Scientist: The target comes from the probable leucine-rich repeat receptor-like serine/threonine-protein kinase At3g14840: MTALTSLSIATNSFSGPIPKELGNLKELTMLAFGSNNFSGTLPPELGNLVKLKELYMDSCRFSGEIPSTFAKLTNMQLL

The starting binder is a nanobody: QVQLVESVGGLVQPGDSLRLSCAASGPTSGIYFMAWFRQVPGKEREFVSHINTRGRTNYADSVEGRFTISRDSAKRTVYLQMNTLAPEDTAAYYCAAFYSHRLSSGMSLLRWSWGQGTLVTVSS

Predicted complex (target, then binder):
Amino acid sequence: MTALTSLSIATNSFSGPIPKELGNLKELTMLAFGSNNFSGTLPPELGNLVKLKELYMDSCRFSGEIPSTFAKLTNMQLL
Amino acid sequence: QVQLVESVGGLVQPGDSLRLSCAASGPTSGIYFMAWFRQVPGKEREFVSHINTRGRTNYADSVEGRFTISRDSAKRTVYLQMNTLAPEDTAAYYCAAFYSHRLSSGMSLLRWSWGQGTLVTVSS
Repeated sequence: MTALTSLSIATNSFSGPIPKELGNLKELTMLAFGSNNFSGTLPPELGNLVKLKELYMDSCRFSGEIPSTFAKLTNMQLL
Repeated sequence: QVQLVESVGGLVQPGDSLRLSCAASGPTSGIYFMAWFRQVPGKEREFVSHINTRGRTNYADSVEGRFTISRDSAKRTVYLQMNTLAPEDTAAYYCAAFYSHRLSSGMSLLRWSWGQGTLVTVSS
């Protein structure tokens, strides 16, 4: 689909749920959508982004639990 | 950062049981779930189980029905009860925590913290 490796839409006034289609961007190593008015639950499809090293999602209005599929994101901390 | 200390593993016989524990310390309020992974040398680290802050559990197919993850929130400790052990379960077992780590800039990242690993050997 796409070779995009970095995506940031952080620090804006976006609202509503995070689109599950972001899980299709499987080459992402960085995703930032924090500091927005995003709401709802996090889509489990984000667990498909197994190459992620950084995820910034603070300062939004998410509810519910962190999806169990996020356990697949094992590259997000190898310090 | 979150620090994790695992109990000592062991050498056991097929069919035996063993219980691992893992104590978390440091800024534990940001932990979303705690997990166990395992690794045979030369292979990728494999998911075993996790438990979230509400007590919901998930298991790899290879261990479901034999292993049970649980937690004691008062002690900030997670356990892995391993029953009906087989030689295929021989591995280094790692406790892990998935948590929000606050940077000096004030932003927060999601990341894993890992224990040192503990060896479980099931004789063949």

Where do they meet?

Colleague: Numbering each chain sequentially, without an antibody scheme, the binder's CDR3 loop lies along target E54 to D58 and reaches M76. CDR1 covers target I66, F70 and A71, while CDR2 meets the acidic target E65. All structures and binding effects here are predictions, not experimental findings.

Scientist: The first round is F33Y+S100T. In CDR1, F33 rests on target F70 and A71, while S100 in CDR3 has no steady partner. Would the binder hold on more firmly?

Colleague: No, less firmly, by prediction, and it has no reliable pose. A hydroxyl may suit that nonpolar patch poorly, but either edit could be responsible.

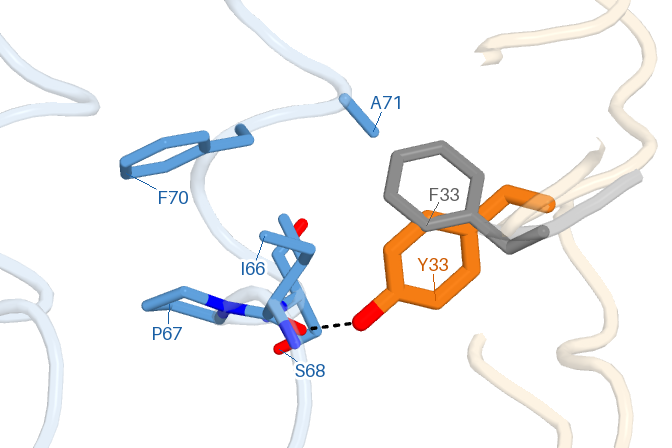
F33Y, with the old side chain gray, the new one orange, and target residues including F70 and A71 blue. Dashes in these pictures mark polar contacts in a single prediction; the text follows the consensus of the predictions, so the two can differ.

Scientist: Y32 in CDR1 touches target I66, and M107 in CDR3 touches target Y56. Does Y32D+M107L outperform the parent sequence, our best so far?

Colleague: No, it is predicted to underperform, with no dependable placement. Charge beside target I66 or branching against Y56 could be unfavorable.

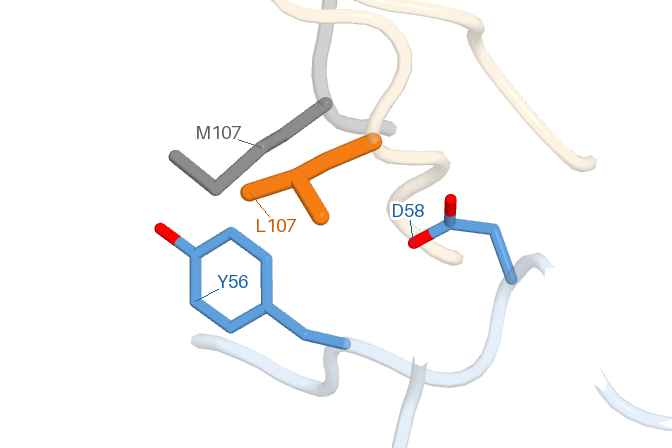
M107L beside target Y56 and D58.

Scientist: S113 in CDR3 makes no lasting target contact. Is S113V expected to keep, gain or lose binding?

Colleague: It is expected to lose binding. The pose is uncertain, and the contacts don't explain why.

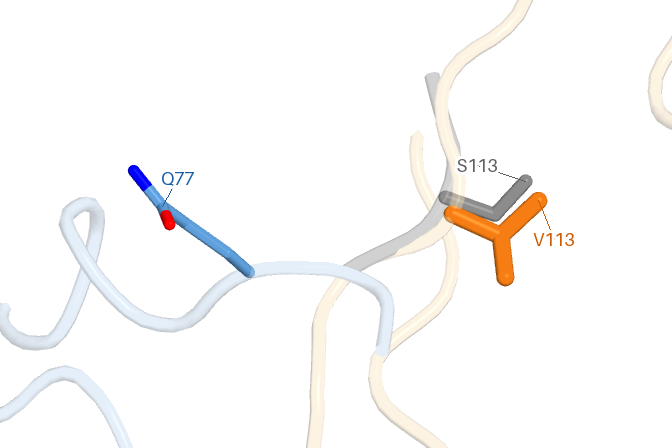
S113V near target Q77.

Scientist: F98 in CDR3 lies against target F70 and M76. Should F98A count as a gain in binding?

Colleague: No, as a predicted loss, without a convincing pose. Alanine probably leaves a gap between those hydrophobic side chains.

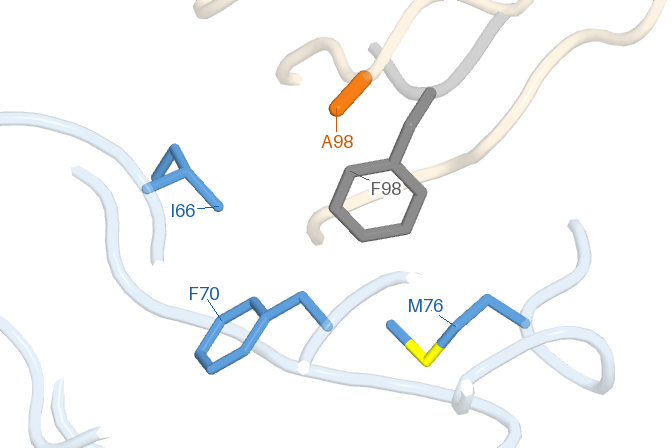
F98A with target I66, F70 and M76.

Scientist: L110 in CDR3 shares a backbone hydrogen bond with target L55 and nestles against L55, M57 and M76. Is the effect of L110Y on affinity positive, negative or null?

Colleague: Negative, as computed, and no pose is trustworthy. Tyrosine's hydroxyl may lack a partner in this greasy patch.

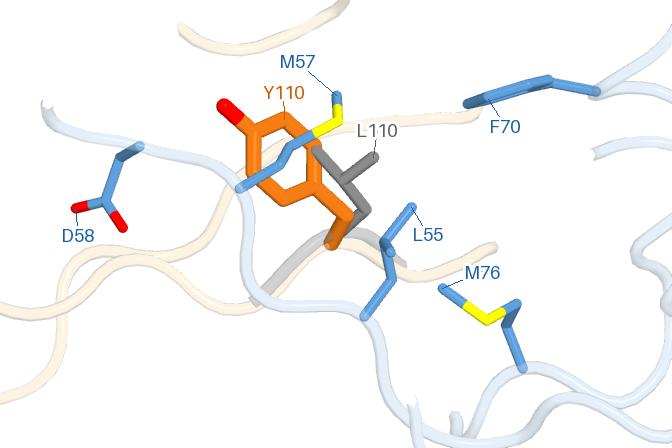
L110Y among target L55, M57 and M76.

Scientist: With L110W replacing that same leucine against target L55, M57 and M76, would the binder grip more firmly?

Colleague: Yes, far more firmly in the prediction, and this becomes the parent sequence. W110 keeps the backbone bond, touches target L55, M57 and I66, and hydrogen-bonds to D58. Binder Y32 gains a bond to target I66's backbone, though binder W112 leaves target T74. The indole probably supplies a broad surface and a donor placed differently from tyrosine's.

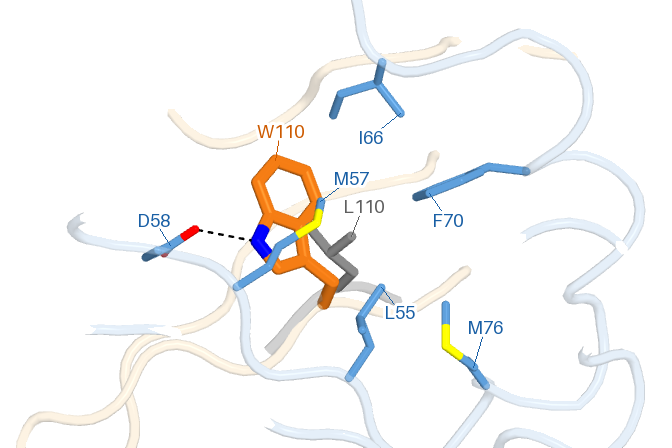
L110W with target L55, M57, D58 and I66.

Scientist: Binder R56 in CDR2 forms a salt bridge with target E65. Does R56S beat the parent sequence?

Colleague: No, predicted binding is on par, so the edit is not kept. Serine only grazes E65, while binder R54 gains a hydrogen bond to target G64's backbone. The bridge seems dispensable, or the new bond compensates.

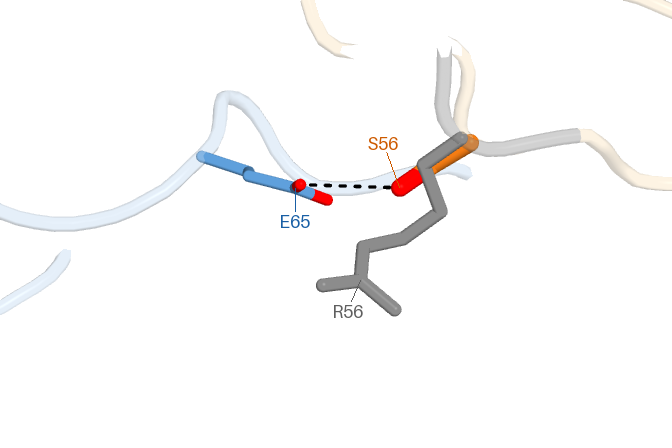
R56S beside target E65.

Scientist: Binder M107 leans on target Y56. Would M107G keep, gain or lose binding?

Colleague: It is expected to lose a great deal, leaving no reliable pose. Glycine removes the side chain covering that ring and may loosen the loop.

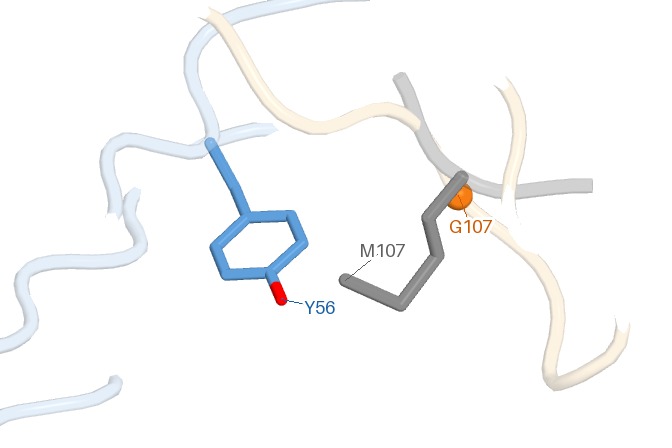
M107G beside target Y56.

Scientist: Binder Y32 now touches target E65 and I66 and bonds to I66's backbone. Is Y32N a gain-of-binding variant?

Colleague: No, modelled binding falls sharply, and the placement is unresolved. Asparagine can form hydrogen bonds, but probably lacks the reach and surface needed.

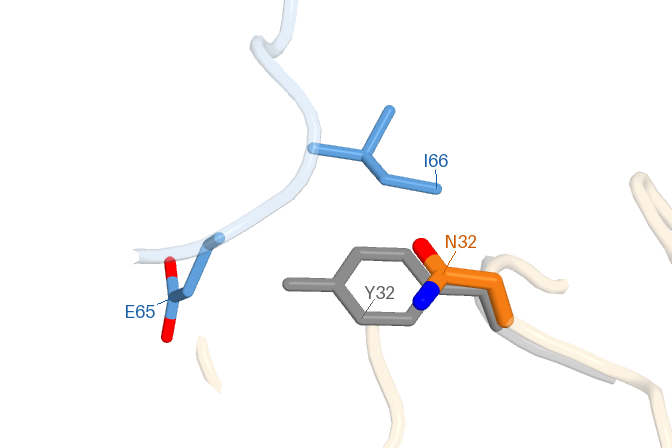
Y32N with target E65 and I66.

Scientist: Binder R56 pairs with target E65, and W110 engages target L55, M57, D58 and I66. What is the expected effect of R56S+W110L?

Colleague: Greatly diminished binding is expected, with no credible pose. Since R56S alone is about neutral, losing the indole is the likelier cause.

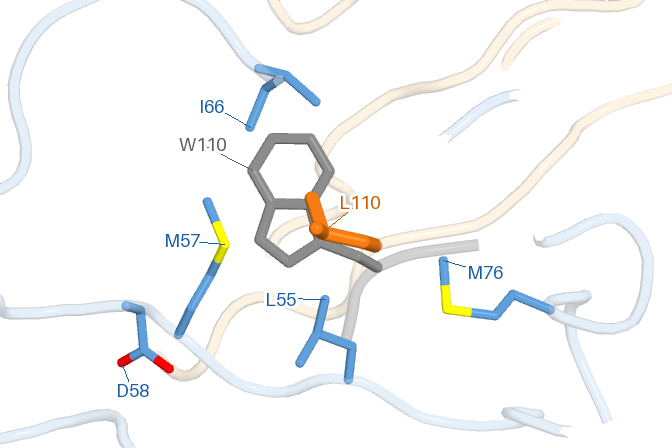
W110L among target L55, M57, D58 and I66.

Scientist: Y32V also replaces the tyrosine on target E65 and I66. Is its effect positive, negative or null?

Colleague: Strongly negative for predicted affinity, and the pose is uncertain. Neither a small polar nor a small nonpolar residue substitutes, suggesting that tyrosine's long ring and hydrogen bond matter.

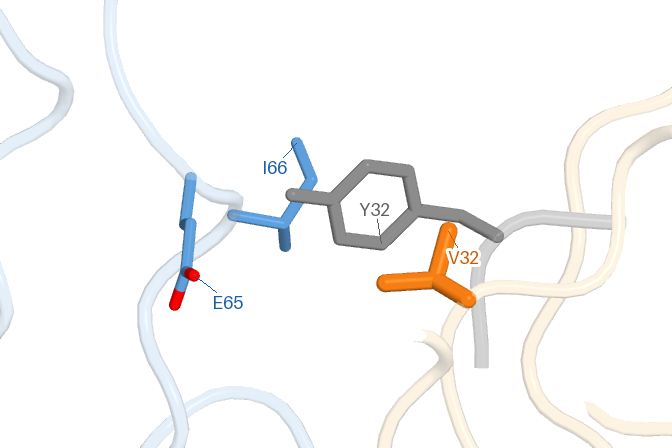
Y32V next to target E65 and I66.

Scientist: W112 in CDR3 touches target A71 and hydrogen-bonds to the backbones of L73 and M76. Would W112I hold more firmly?

Colleague: No, far less firmly by prediction, with no settled placement. Isoleucine has neither the flat ring nor a side-chain donor, and both may be needed.

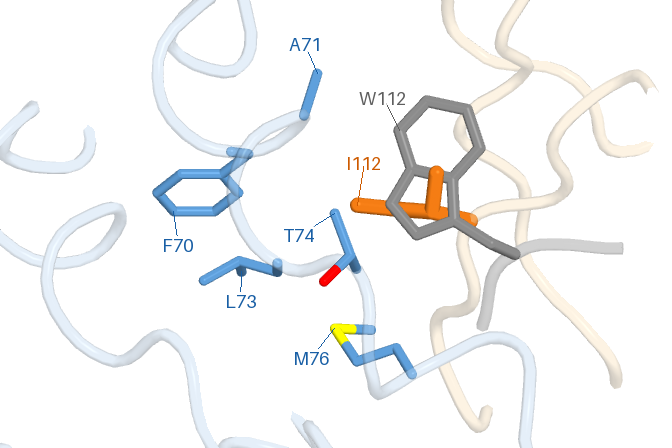
W112I with target A71, L73 and M76.

Scientist: R111 in CDR3 rests against target L78. Does R111Y outperform the parent sequence?

Colleague: No, it is predicted to underperform badly and lacks a dependable pose. A rigid ring may not fit where arginine can bend.

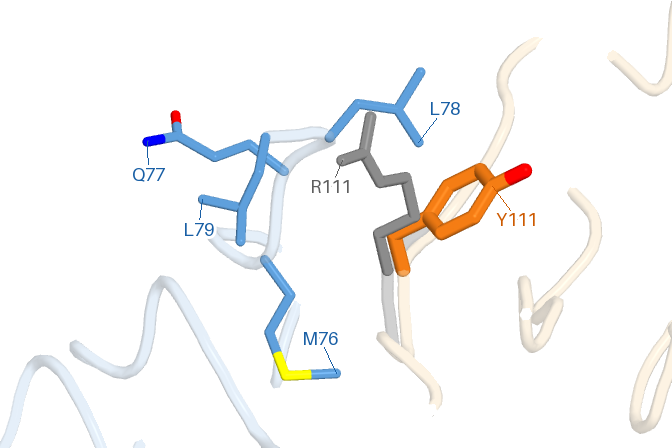
R111Y near target M76 to L79.

Scientist: L109 in CDR3 sits on target E54 and Y56. Does L109I keep, gain or lose binding?

Colleague: It is expected to gain binding, and joins the parent sequence. I109 touches the same residues, so the contacts don't explain the gain. Perhaps its beta-branching favors an extended backbone beside the target strand.

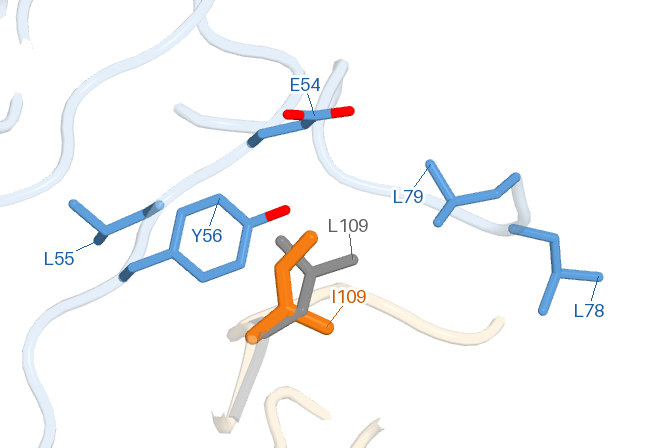
L109I with target E54, L55 and Y56.

Scientist: Binder W112 still meets target A71, L73 and M76. With I109 in place, should W112I count as a gain?

Colleague: No, it is again a large predicted loss with an unresolved pose. The need for the indole seems to persist.

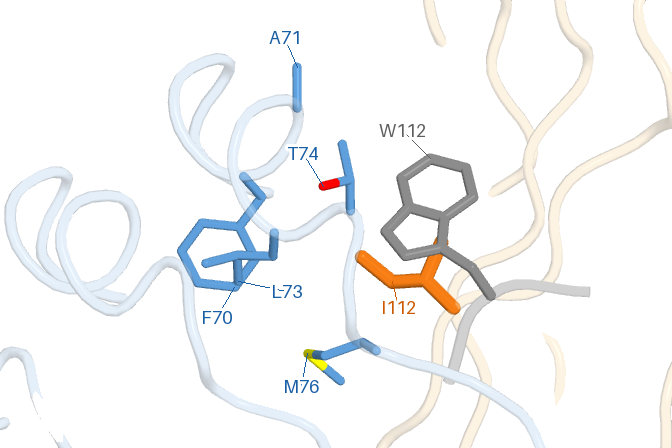
W112I beside target A71, L73 and M76.

Scientist: H50 in CDR2 touches target S68. Binder W110 bonds to target L55's backbone and contacts M57 and I66. What should we expect from H50V+W110F?

Colleague: Much weaker predicted binding, and no reliable pose. Phenylalanine may be an inadequate stand-in for tryptophan, but its effect can't be separated from that of H50V.

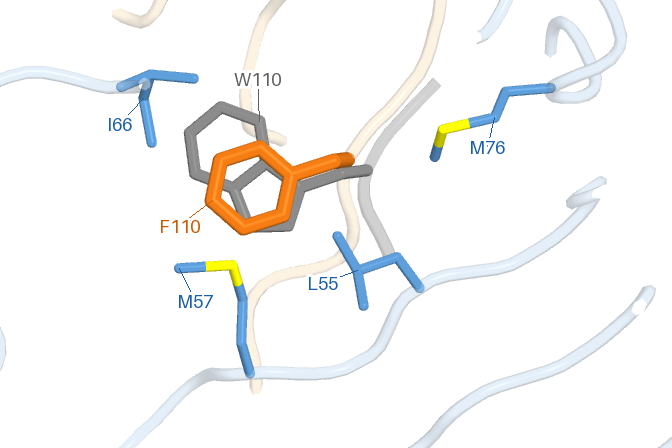
W110F among target L55, M57, I66 and M76.

Scientist: Binder F33 now lies on target I66, while R111 only brushes target M76 to L79. Is F33V+R111K positive, negative or null for affinity?

Colleague: Strongly negative, as computed, with no convincing placement. Losing the ring over I66 is a plausible cause, since lysine preserves the charge, but neither edit is isolated.

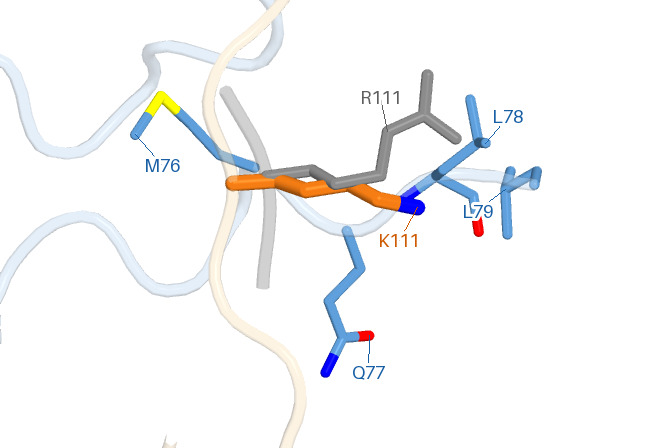
R111K near target M76 to L79.

Scientist: Y99 in CDR3 just skims target L78, and binder R111 still brushes that stretch. Would Y99H+R111T hold more firmly?

Colleague: Yes, more firmly in the prediction, and both edits enter the parent sequence. H99 has no steady contact, but binder T111 and H101 settle against target L78 as binder Q1 leaves it. Binder W112 trades its bonds to target L73 and M76 for one to F70's backbone. A closer fit around L78 may help, though neither edit can take sole credit.

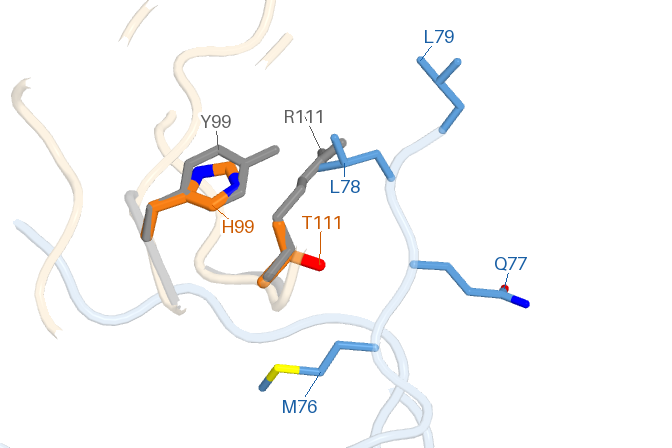
Y99H+R111T with target M76 to L79.

Scientist: Binder W110 hydrogen-bonds to target L55 and D58 and touches M57 and I66. Does W110L outperform this parent sequence?

Colleague: No, its predicted binding is far worse. Leucine retains the L55 backbone bond and M57 contact but loses I66 and D58, and binder Y32 loses its bond to target I66. New contacts, such as binder F33 on target A71, don't compensate. Tryptophan probably helps seat CDR1 as well.

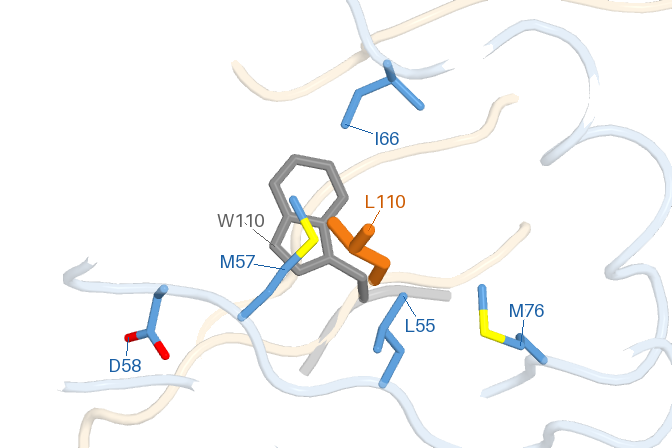
W110L beside target L55, M57, D58 and I66.

Scientist: Which design is best overall?

Colleague: The one carrying Y99H+L109I+W110 and T111, or Y99H+L109I+L110W+R111T written from the start. It is predicted to bind far better than the original, with a confidently modelled interface: QVQLVESVGGLVQPGDSLRLSCAASGPTSGIYFMAWFRQVPGKEREFVSHINTRGRTNYADSVEGRFTISRDSAKRTVYLQMNTLAPEDTAAYYCAAFHSHRLSSGMSIWTWSWGQGTLVTVSS

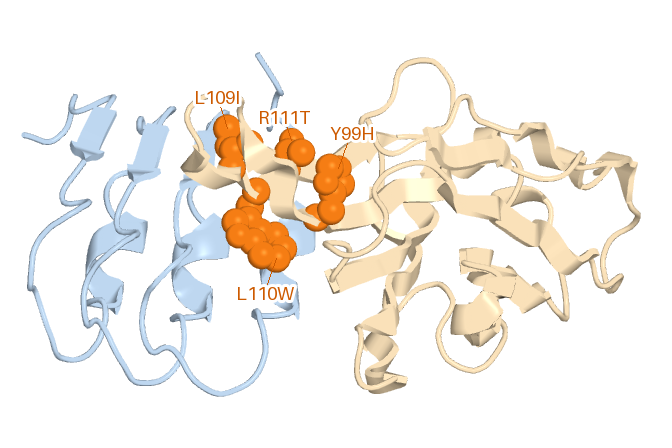
The final complex, with the target pale blue, the binder pale orange and the side chains that differ from the start as orange spheres.

Scientist: So what does this target want from a binder?

Colleague: The predictions favor a CDR3 that pairs with target L55's backbone and presents tryptophan at 110, covering target M57 and I66 and bonding to D58. Nearby, they favor methionine at 107 and isoleucine at 109 against target Y56. Aromatic binder residues carry much of the rest: Y32 on target E65 and I66, F98 on target I66, F70 and M76, and W112 on target A71. Binder H99 and T111 are favored as a pair, while the case for keeping F33 and H50 rests on combined edits. Binder R56's salt bridge appears optional.

The predictions argue against shrinking binder positions 32, 98, 107, 110 or 112, against tyrosine at 110 or 111, and against valine at 113. Overall, they favor close-fitting hydrophobic side chains with well-placed hydrogen bonds.